Mutating a nanobody against a FabZ family dehydratase

The starting design is a nanobody (VHH) modelled against the strands and adjoining loops of its target, a 3-hydroxyacyl-ACP dehydratase of the FabZ family. Every structure and effect described here is predicted, and none is measured.

Starting nanobody: QVQLVESGGGLVQPGRSLRLSCAASGYDISFSLLAWYRQAPGKQRELVASISPLGRTYYADSVKGRFTISRDNGKNTVYLQMNSLKPEDTAVYYCNVRVEDYWGQGTQVTVSS

Target: MIDLSYAPTELPQVLDLVSVDSASAELTLQIQPALVWFQGHFPQTPILPGVVQLNWVRIVAARLWQEHAHWLSTASQLEAIKFQQVIRPGDTVQLHMQLQPDRRRVQFTYFSDAKVFASGRLVAAL

Computed backbone of the complex, before any changes:
Amino acid sequence: MIDLSYAPTELPQVLDLVSVDSASAELTLQIQPALVWFQGHFPQTPILPGVVQLNWVRIVAARLWQEHAHWLSTASQLEAIKFQQVIRPGDTVQLHMQLQPDRRRVQFTYFSDAKVFASGRLVAAL
Amino acid sequence: QVQLVESGGGLVQPGRSLRLSCAASGYDISFSLLAWYRQAPGKQRELVASISPLGRTYYADSVKGRFTISRDNGKNTVYLQMNSLKPEDTAVYYCNVRVEDYWGQGTQVTVSS
Repeated sequence: MIDLSYAPTELPQVLDLVSVDSASAELTLQIQPALVWFQGHFPQTPILPGVVQLNWVRIVAARLWQEHAHWLSTASQLEAIKFQQVIRPGDTVQLHMQLQPDRRRVQFTYFSDAKVFASGRLVAAL
Repeated sequence: QVQLVESGGGLVQPGRSLRLSCAASGYDISFSLLAWYRQAPGKQRELVASISPLGRTYYADSVKGRFTISRDNGKNTVYLQMNSLKPEDTAVYYCNVRVEDYWGQGTQVTVSS
């Protein structure tokens, strides 16, 4: 199972992982309050920054699919990015990722039940 | 053009079963979080069930153990199997693609003697 505990103030805790094939994964993440990303963003209303959510997709995908890590870690083009609801300290959220290697693309959705926090696609230059 | 078409509703007696279908066209649902909602007359629309792309499911407490959401990505269709139906399940049922917020027209389910 993927383990992100090497950076516990910068990365979420992975509670479980489901992988159906070499291109699909769903993780359950604990958004621990000690994450540095809540400091100053914002006082009395801590919210996980959108850019952190995107970076986590790159990092986690590169760890899950190491044969594709060379393009996943630099996937900086954004398509159809939506931040619909805020993620707060203590939340437990699911992250679904679908890899499309022939397009150097990863589609992601952060959700819980039917609530969608964020979604979109990250694309690397060919 | 994206369309979601629900079917399978009707009038049934308490304790019976119905299976709702929602067929999508113009949009591939394979990677989407899908949901069924219902709305009874004079009430707010409420979440009934959801299913993630990899099959993680959620159910409202009022339907747990009686309803099962499923998906067939090859047919681009989501289902709701409704067993042990009760009069309080009477509502219009809607399917929904969460991220894109596409909705069907709804199908009426009436549970009555």

Numbering is sequential along each chain and follows no antibody scheme. The binder's CDR2 lies across the strands, with Leu54 on a patch around target Val18 and Val20, and Arg56 paired with target Asp16 and Glu26. CDR1 reaches target Gln98, Phe111 and Ala114, while CDR3 meets Ala114, Val116 and Ser119. Each step mutates the baseline, meaning the best binder design so far, and is compared with it.

1. Binder Leu33 in CDR1 rests against target Phe111 and Ala114. What does p.Leu33Gly do? Predicted binding is greatly reduced, and leucine stays. The variant has no reliably modelled position on the target. Glycine removes the whole side chain, which probably leaves a hydrophobic gap and loosens the backbone.

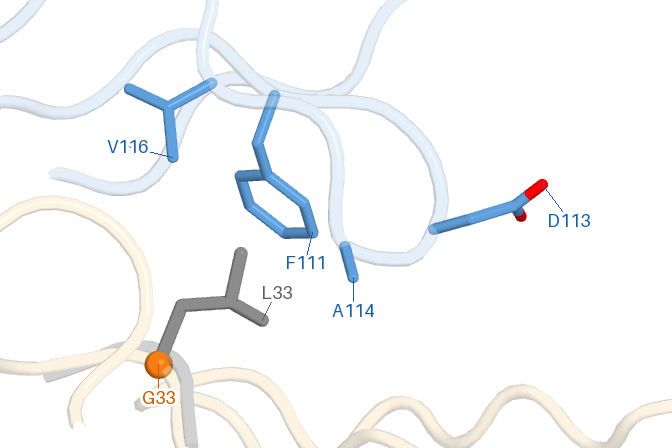
The p.Leu33Gly variant is overlaid on the baseline pose near target Phe111 and Ala114, with the old side chain gray, the new residue orange and target residues blue. The close-ups each come from a single predicted structure, whose polar contacts are dashed; a bond that most other predictions lack is treated as absent in the text.

2. Also in CDR1, Phe31 lies against target Gln98. How does p.Phe31Trp fare? Predicted binding is essentially unchanged, so the baseline stands. Tryptophan keeps the contact and adds a hydrogen bond to Gln98, which may do little more than replace a bond to water.

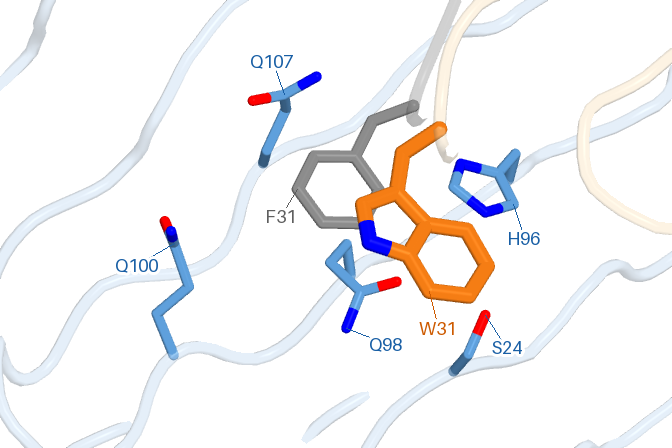
The p.Phe31Trp site is shown with target His96, Gln98 and Gln107.

3. Ser52 in CDR2 hydrogen-bonds to target Glu26 and touches Phe111. What follows from p.Ser52Ala? The mutation is predicted to improve binding and enters the baseline. Alanine gives up the hydrogen bond but stays against Phe111, and binder Arg56 now packs against Glu26. A methyl group may suit the aromatic neighbour better than a hydroxyl, while Glu26 still has arginine as a polar partner.

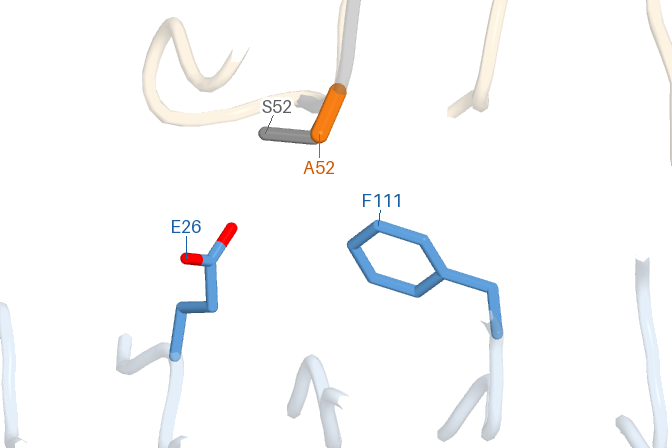
Target Glu26 and Phe111 appear beside p.Ser52Ala.

4. With binder Phe31 still against target Gln98, what is the effect of p.Phe31Ile? It leaves predicted binding about the same and is not kept. Isoleucine also touches Gln98, suggesting that this contact does not require an aromatic ring.

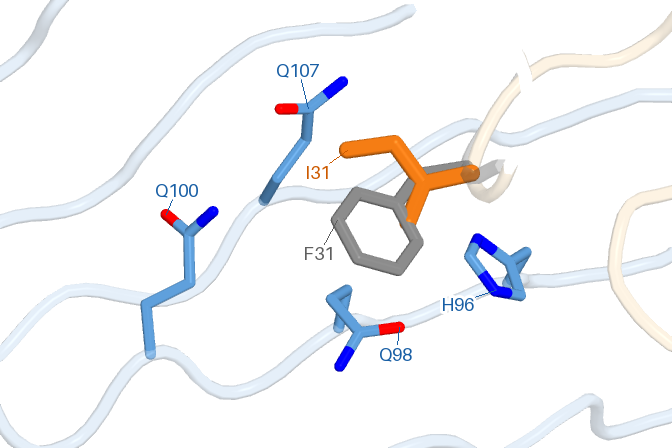
The p.Phe31Ile mutation is drawn near target His96 and Gln98.

5. Binder Leu33 spans target Phe111, on a strand, and Ala114, in a loop. How does p.Leu33Phe compare? Predicted binding is reduced, so leucine remains. The ring reaches target His96, Thr109 and Phe111 but leaves Ala114. Binder Ser50, Leu54 and Val99 also lose contact with target Ala114, Val18 and Ser119, respectively. The added bulk seems to shift the binder, gaining local packing at the expense of the wider fit.

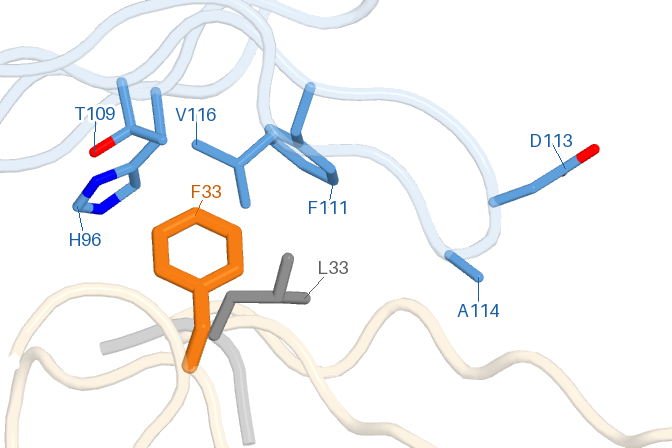
Target His96, Thr109, Phe111 and Ala114 are shown around p.Leu33Phe.

6. Pro53 in CDR2 sits against target His96. What happens with p.Pro53Ala? It is predicted to impair binding severely and is discarded. Alanine still touches His96, but binder Leu33 parts from target Ala114, and binder Val99 from target Val116. Proline restricts the backbone, so it may hold CDR2 in a shape that seats the rest of the interface.

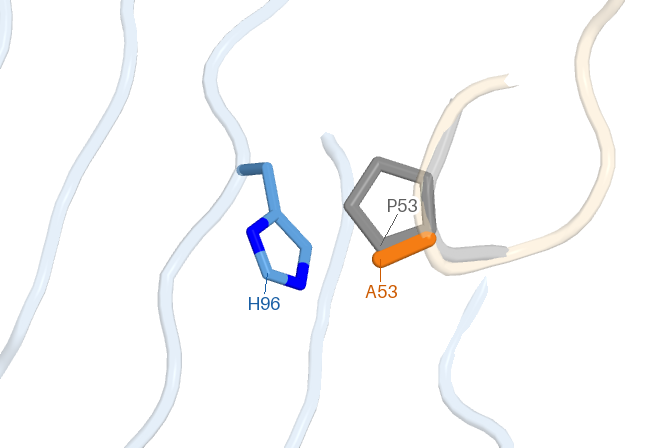
The p.Pro53Ala site appears with target His96.

7. Leu54 in CDR2 covers target Val18, Val20, Ser24, Ala25, Glu26 and His96. Where does p.Leu54Ile leave the design? Predicted binding is sharply reduced, and the baseline keeps leucine. No dependable pose emerges, so contacts cannot explain the loss. Isoleucine is equally large but branches nearer the backbone, a shape that may fit this patch or the CDR2 turn poorly.

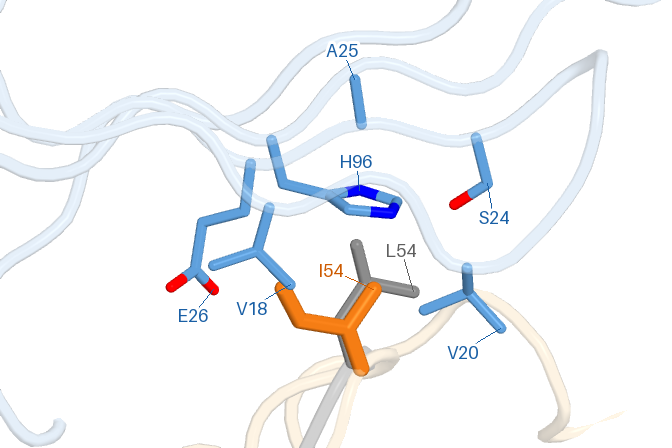
The view of p.Leu54Ile includes target Val18, Val20, Glu26 and His96.

8. Binder Phe31 presents its ring to the polar target residue Gln98. What comes of p.Phe31Asn? Predicted binding is improved, and the mutation joins p.Ser52Ala in the baseline. Asparagine contacts target His96 as well as Gln98, and binder Glu100 gains a salt bridge to target Lys82. A small amide may suit these polar surroundings better than phenylalanine, tryptophan or isoleucine, though the salt bridge could also contribute.

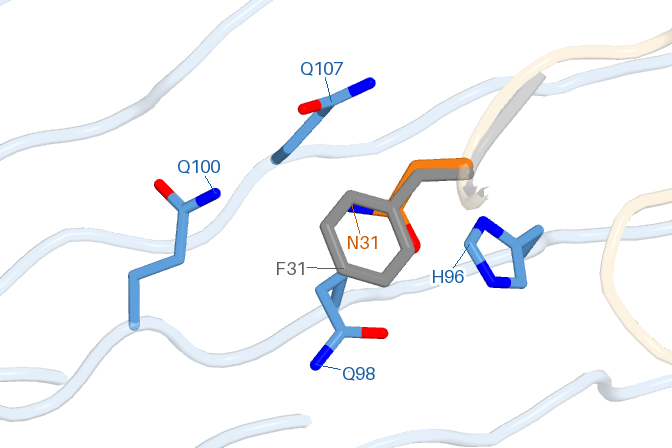
Target His96, Gln98 and Gln107 are drawn beside p.Phe31Asn.

9. Asp28 in CDR1 makes no lasting contact with the target. What does p.Asp28Ser change? Predicted binding is effectively unchanged, and aspartate stays. Serine finds no consistent partner either, so the charge here probably matters little to the interface.

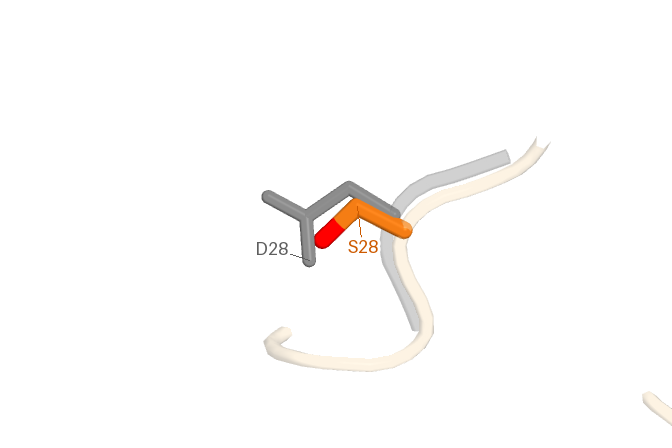
The p.Asp28Ser site has no target residue near enough to draw.

10. In this baseline, Ser50 of CDR2 nestles against target Ala114. How does the design respond to p.Ser50Asn? The mutation is predicted to impair binding and is dropped. Asparagine hydrogen-bonds to the backbone of target Asp113, the binder's Asn31 backbone bonds to target Gln107, and binder Tyr58 reaches Ala114. However, binder Leu33 loses Ala114, and the salt bridge to target Lys82 disappears. The larger residue probably crowds the target loop, costing more than the new bonds return.

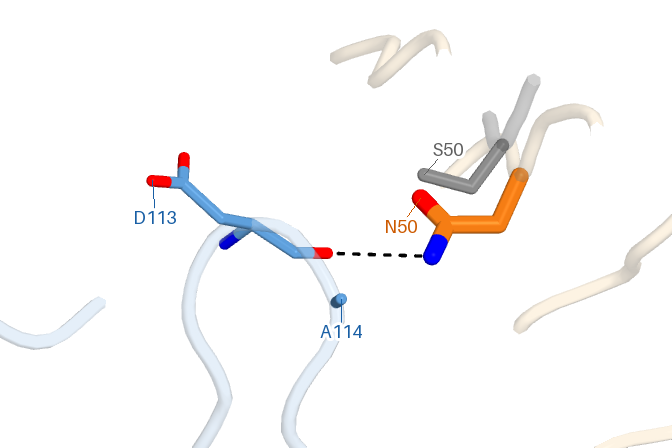
The p.Ser50Asn mutation is shown by target Asp113 and Ala114.

11. Arg56 in CDR2 forms a salt bridge with target Glu26, hydrogen-bonds to Thr28 and lies along Gln94. What results from p.Arg56Phe? Predicted binding is greatly reduced, so arginine is retained. The variant cannot be placed on the target with confidence. Phenylalanine offers neither a charge nor a side-chain hydrogen-bond donor, which likely leaves this acidic, polar patch unsatisfied.

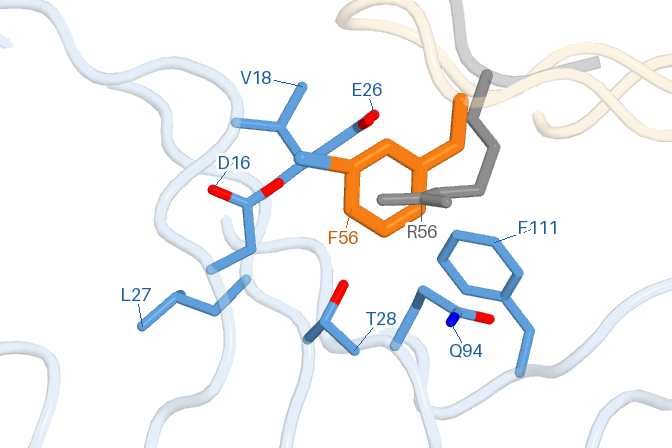
Target Asp16, Glu26, Thr28 and Gln94 appear around p.Arg56Phe.

12. Binder Ser50 remains against target Ala114. How does p.Ser50Pro turn out? Predicted binding is reduced, leaving the baseline as it is. Proline only grazes target Asp113, and binder Glu100 loses its salt bridge to target Lys82. The rigid ring, with no hydroxyl or backbone amide hydrogen, may disturb the close fit that serine allows.

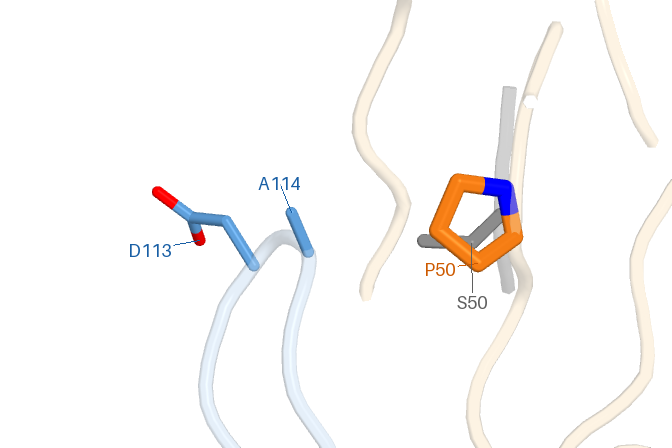
The p.Ser50Pro site is drawn with target Asp113 and Ala114.

13. At the same serine, next to target Ala114, what does p.Ser50Arg bring? It is predicted to impair binding strongly, and serine stays. Arginine hydrogen-bonds to the backbone of target Asp113, and other binder residues gain contacts with target Gln107, Ala114 and Val116. Yet binder Leu33, Leu54 and Val99 lose target Ala114, Ser24 and Val116, respectively. Taken with asparagine and proline, this suggests little room for anything bulkier than serine.

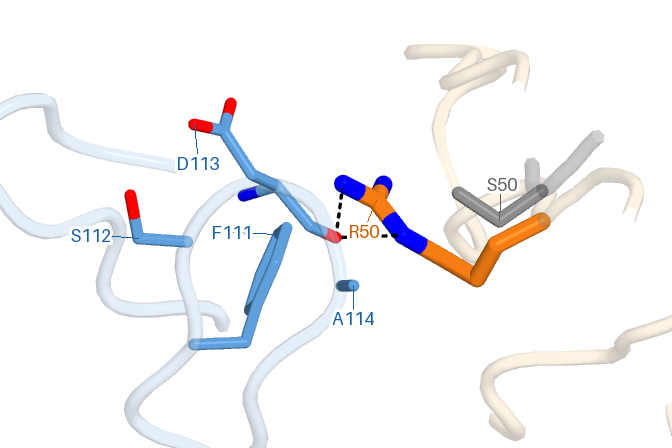
Target Phe111, Ser112, Asp113 and Ala114 are shown with p.Ser50Arg.

14. Tyr58 in CDR2 leans on target Asp113. What is the outcome of p.Tyr58Arg? Predicted binding is heavily reduced, and the mutation is set aside. Arginine keeps the contact and forms a salt bridge with Asp113, while the backbone of binder Val99 loses a hydrogen bond to target Lys82. These contacts do not readily explain so large a loss, though a flexible, charged chain may be a poor substitute for a flat ring.

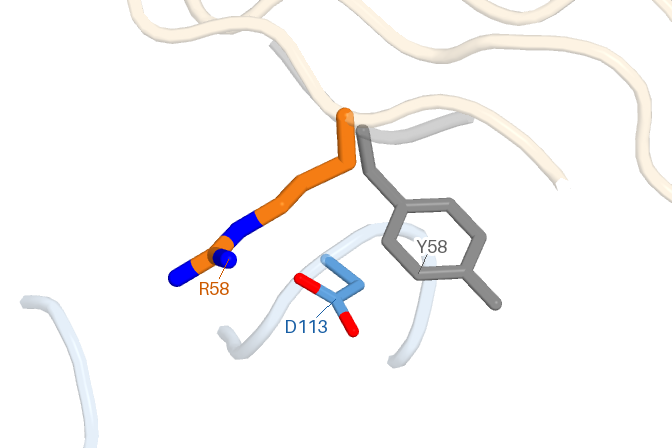
The p.Tyr58Arg mutation appears next to target Asp113.

15. Arg98 in CDR3 hydrogen-bonds to the backbone of target Ala114. How does p.Arg98Pro fare? Predicted binding is improved, and proline is carried forward. It merely brushes target Gln84, Ala114 and Val116, while binder Arg56 regains the salt bridge to target Asp16 seen in the starting design. With so little direct contact, the benefit may come from stiffening CDR3 in a suitable shape.

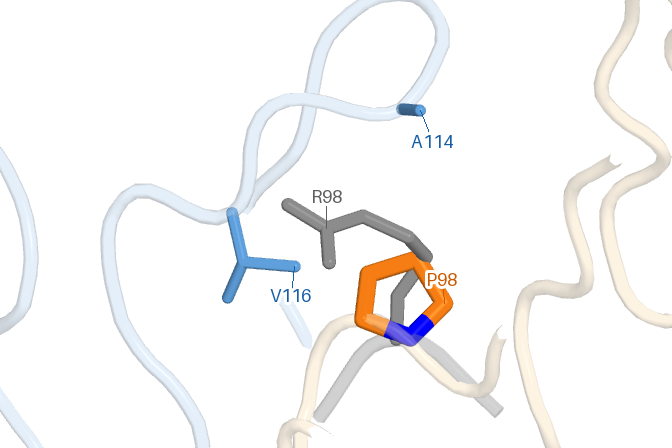
Target Ala114 and Val116 are drawn near p.Arg98Pro.

16. Binder Leu54 still covers the strand patch that includes target Val18, Val20 and His96. What does p.Leu54Phe do? It is predicted to impair binding greatly and is not adopted. The ring keeps most of the patch but trades target Val20 for Ser19. Binder Asn31 gains a hydrogen bond to target Gln98, while binder Arg56 and Val99 lose their packing against target Glu26 and Ser119. As with isoleucine, hydrophobic character seems insufficient without leucine's shape.

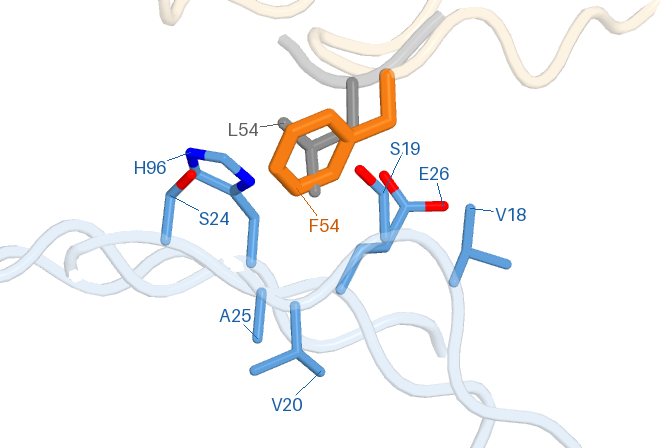
The view of p.Leu54Phe includes target Val18, Ser19, Val20 and His96.

The best design overall is p.Phe31Asn/p.Ser52Ala/p.Arg98Pro. Its predicted binding is greatly improved over the starting design, and its interface is modelled with confidence.

Final nanobody: QVQLVESGGGLVQPGRSLRLSCAASGYDISNSLLAWYRQAPGKQRELVASIAPLGRTYYADSVKGRFTISRDNGKNTVYLQMNSLKPEDTAVYYCNVPVEDYWGQGTQVTVSS

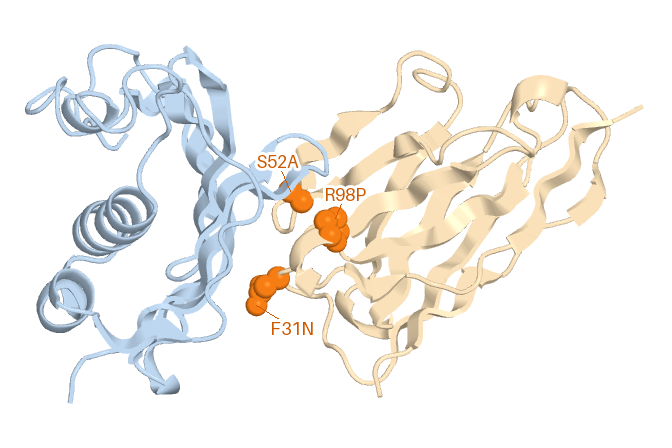
The whole final complex shows the target in pale blue, the binder in pale orange and the side chains changed by p.Phe31Asn/p.Ser52Ala/p.Arg98Pro as orange spheres.

Against this target, the predictions favor an interface built around the binder's CDR2. Leu54 fits the patch around target Val18 and Val20, Pro53 probably steadies the turn beside target His96, and Arg56 supplies charge and hydrogen bonding for target Asp16, Glu26 and Thr28. Near the target's Asp113 and Ala114 loop, they favor a small serine at binder position 50, tyrosine over arginine at 58, and a medium-sized leucine at 33.

Around that core, the preferred binder residues are a small nonpolar alanine at 52 against target Phe111, a compact polar asparagine at 31 beside target Gln98, and proline at 98. In CDR3, Val99 packs against target Val116 and Ser119, and Glu100 pairs with target Lys82.

The predictions argue against emptying or enlarging binder position 33, crowding 50, relaxing 53, reshaping 54 or replacing the charge at 56 with an aromatic ring. They also caution against judging a mutation by a new hydrogen bond or salt bridge alone, since such gains repeatedly accompany lost contacts elsewhere and reduced predicted binding.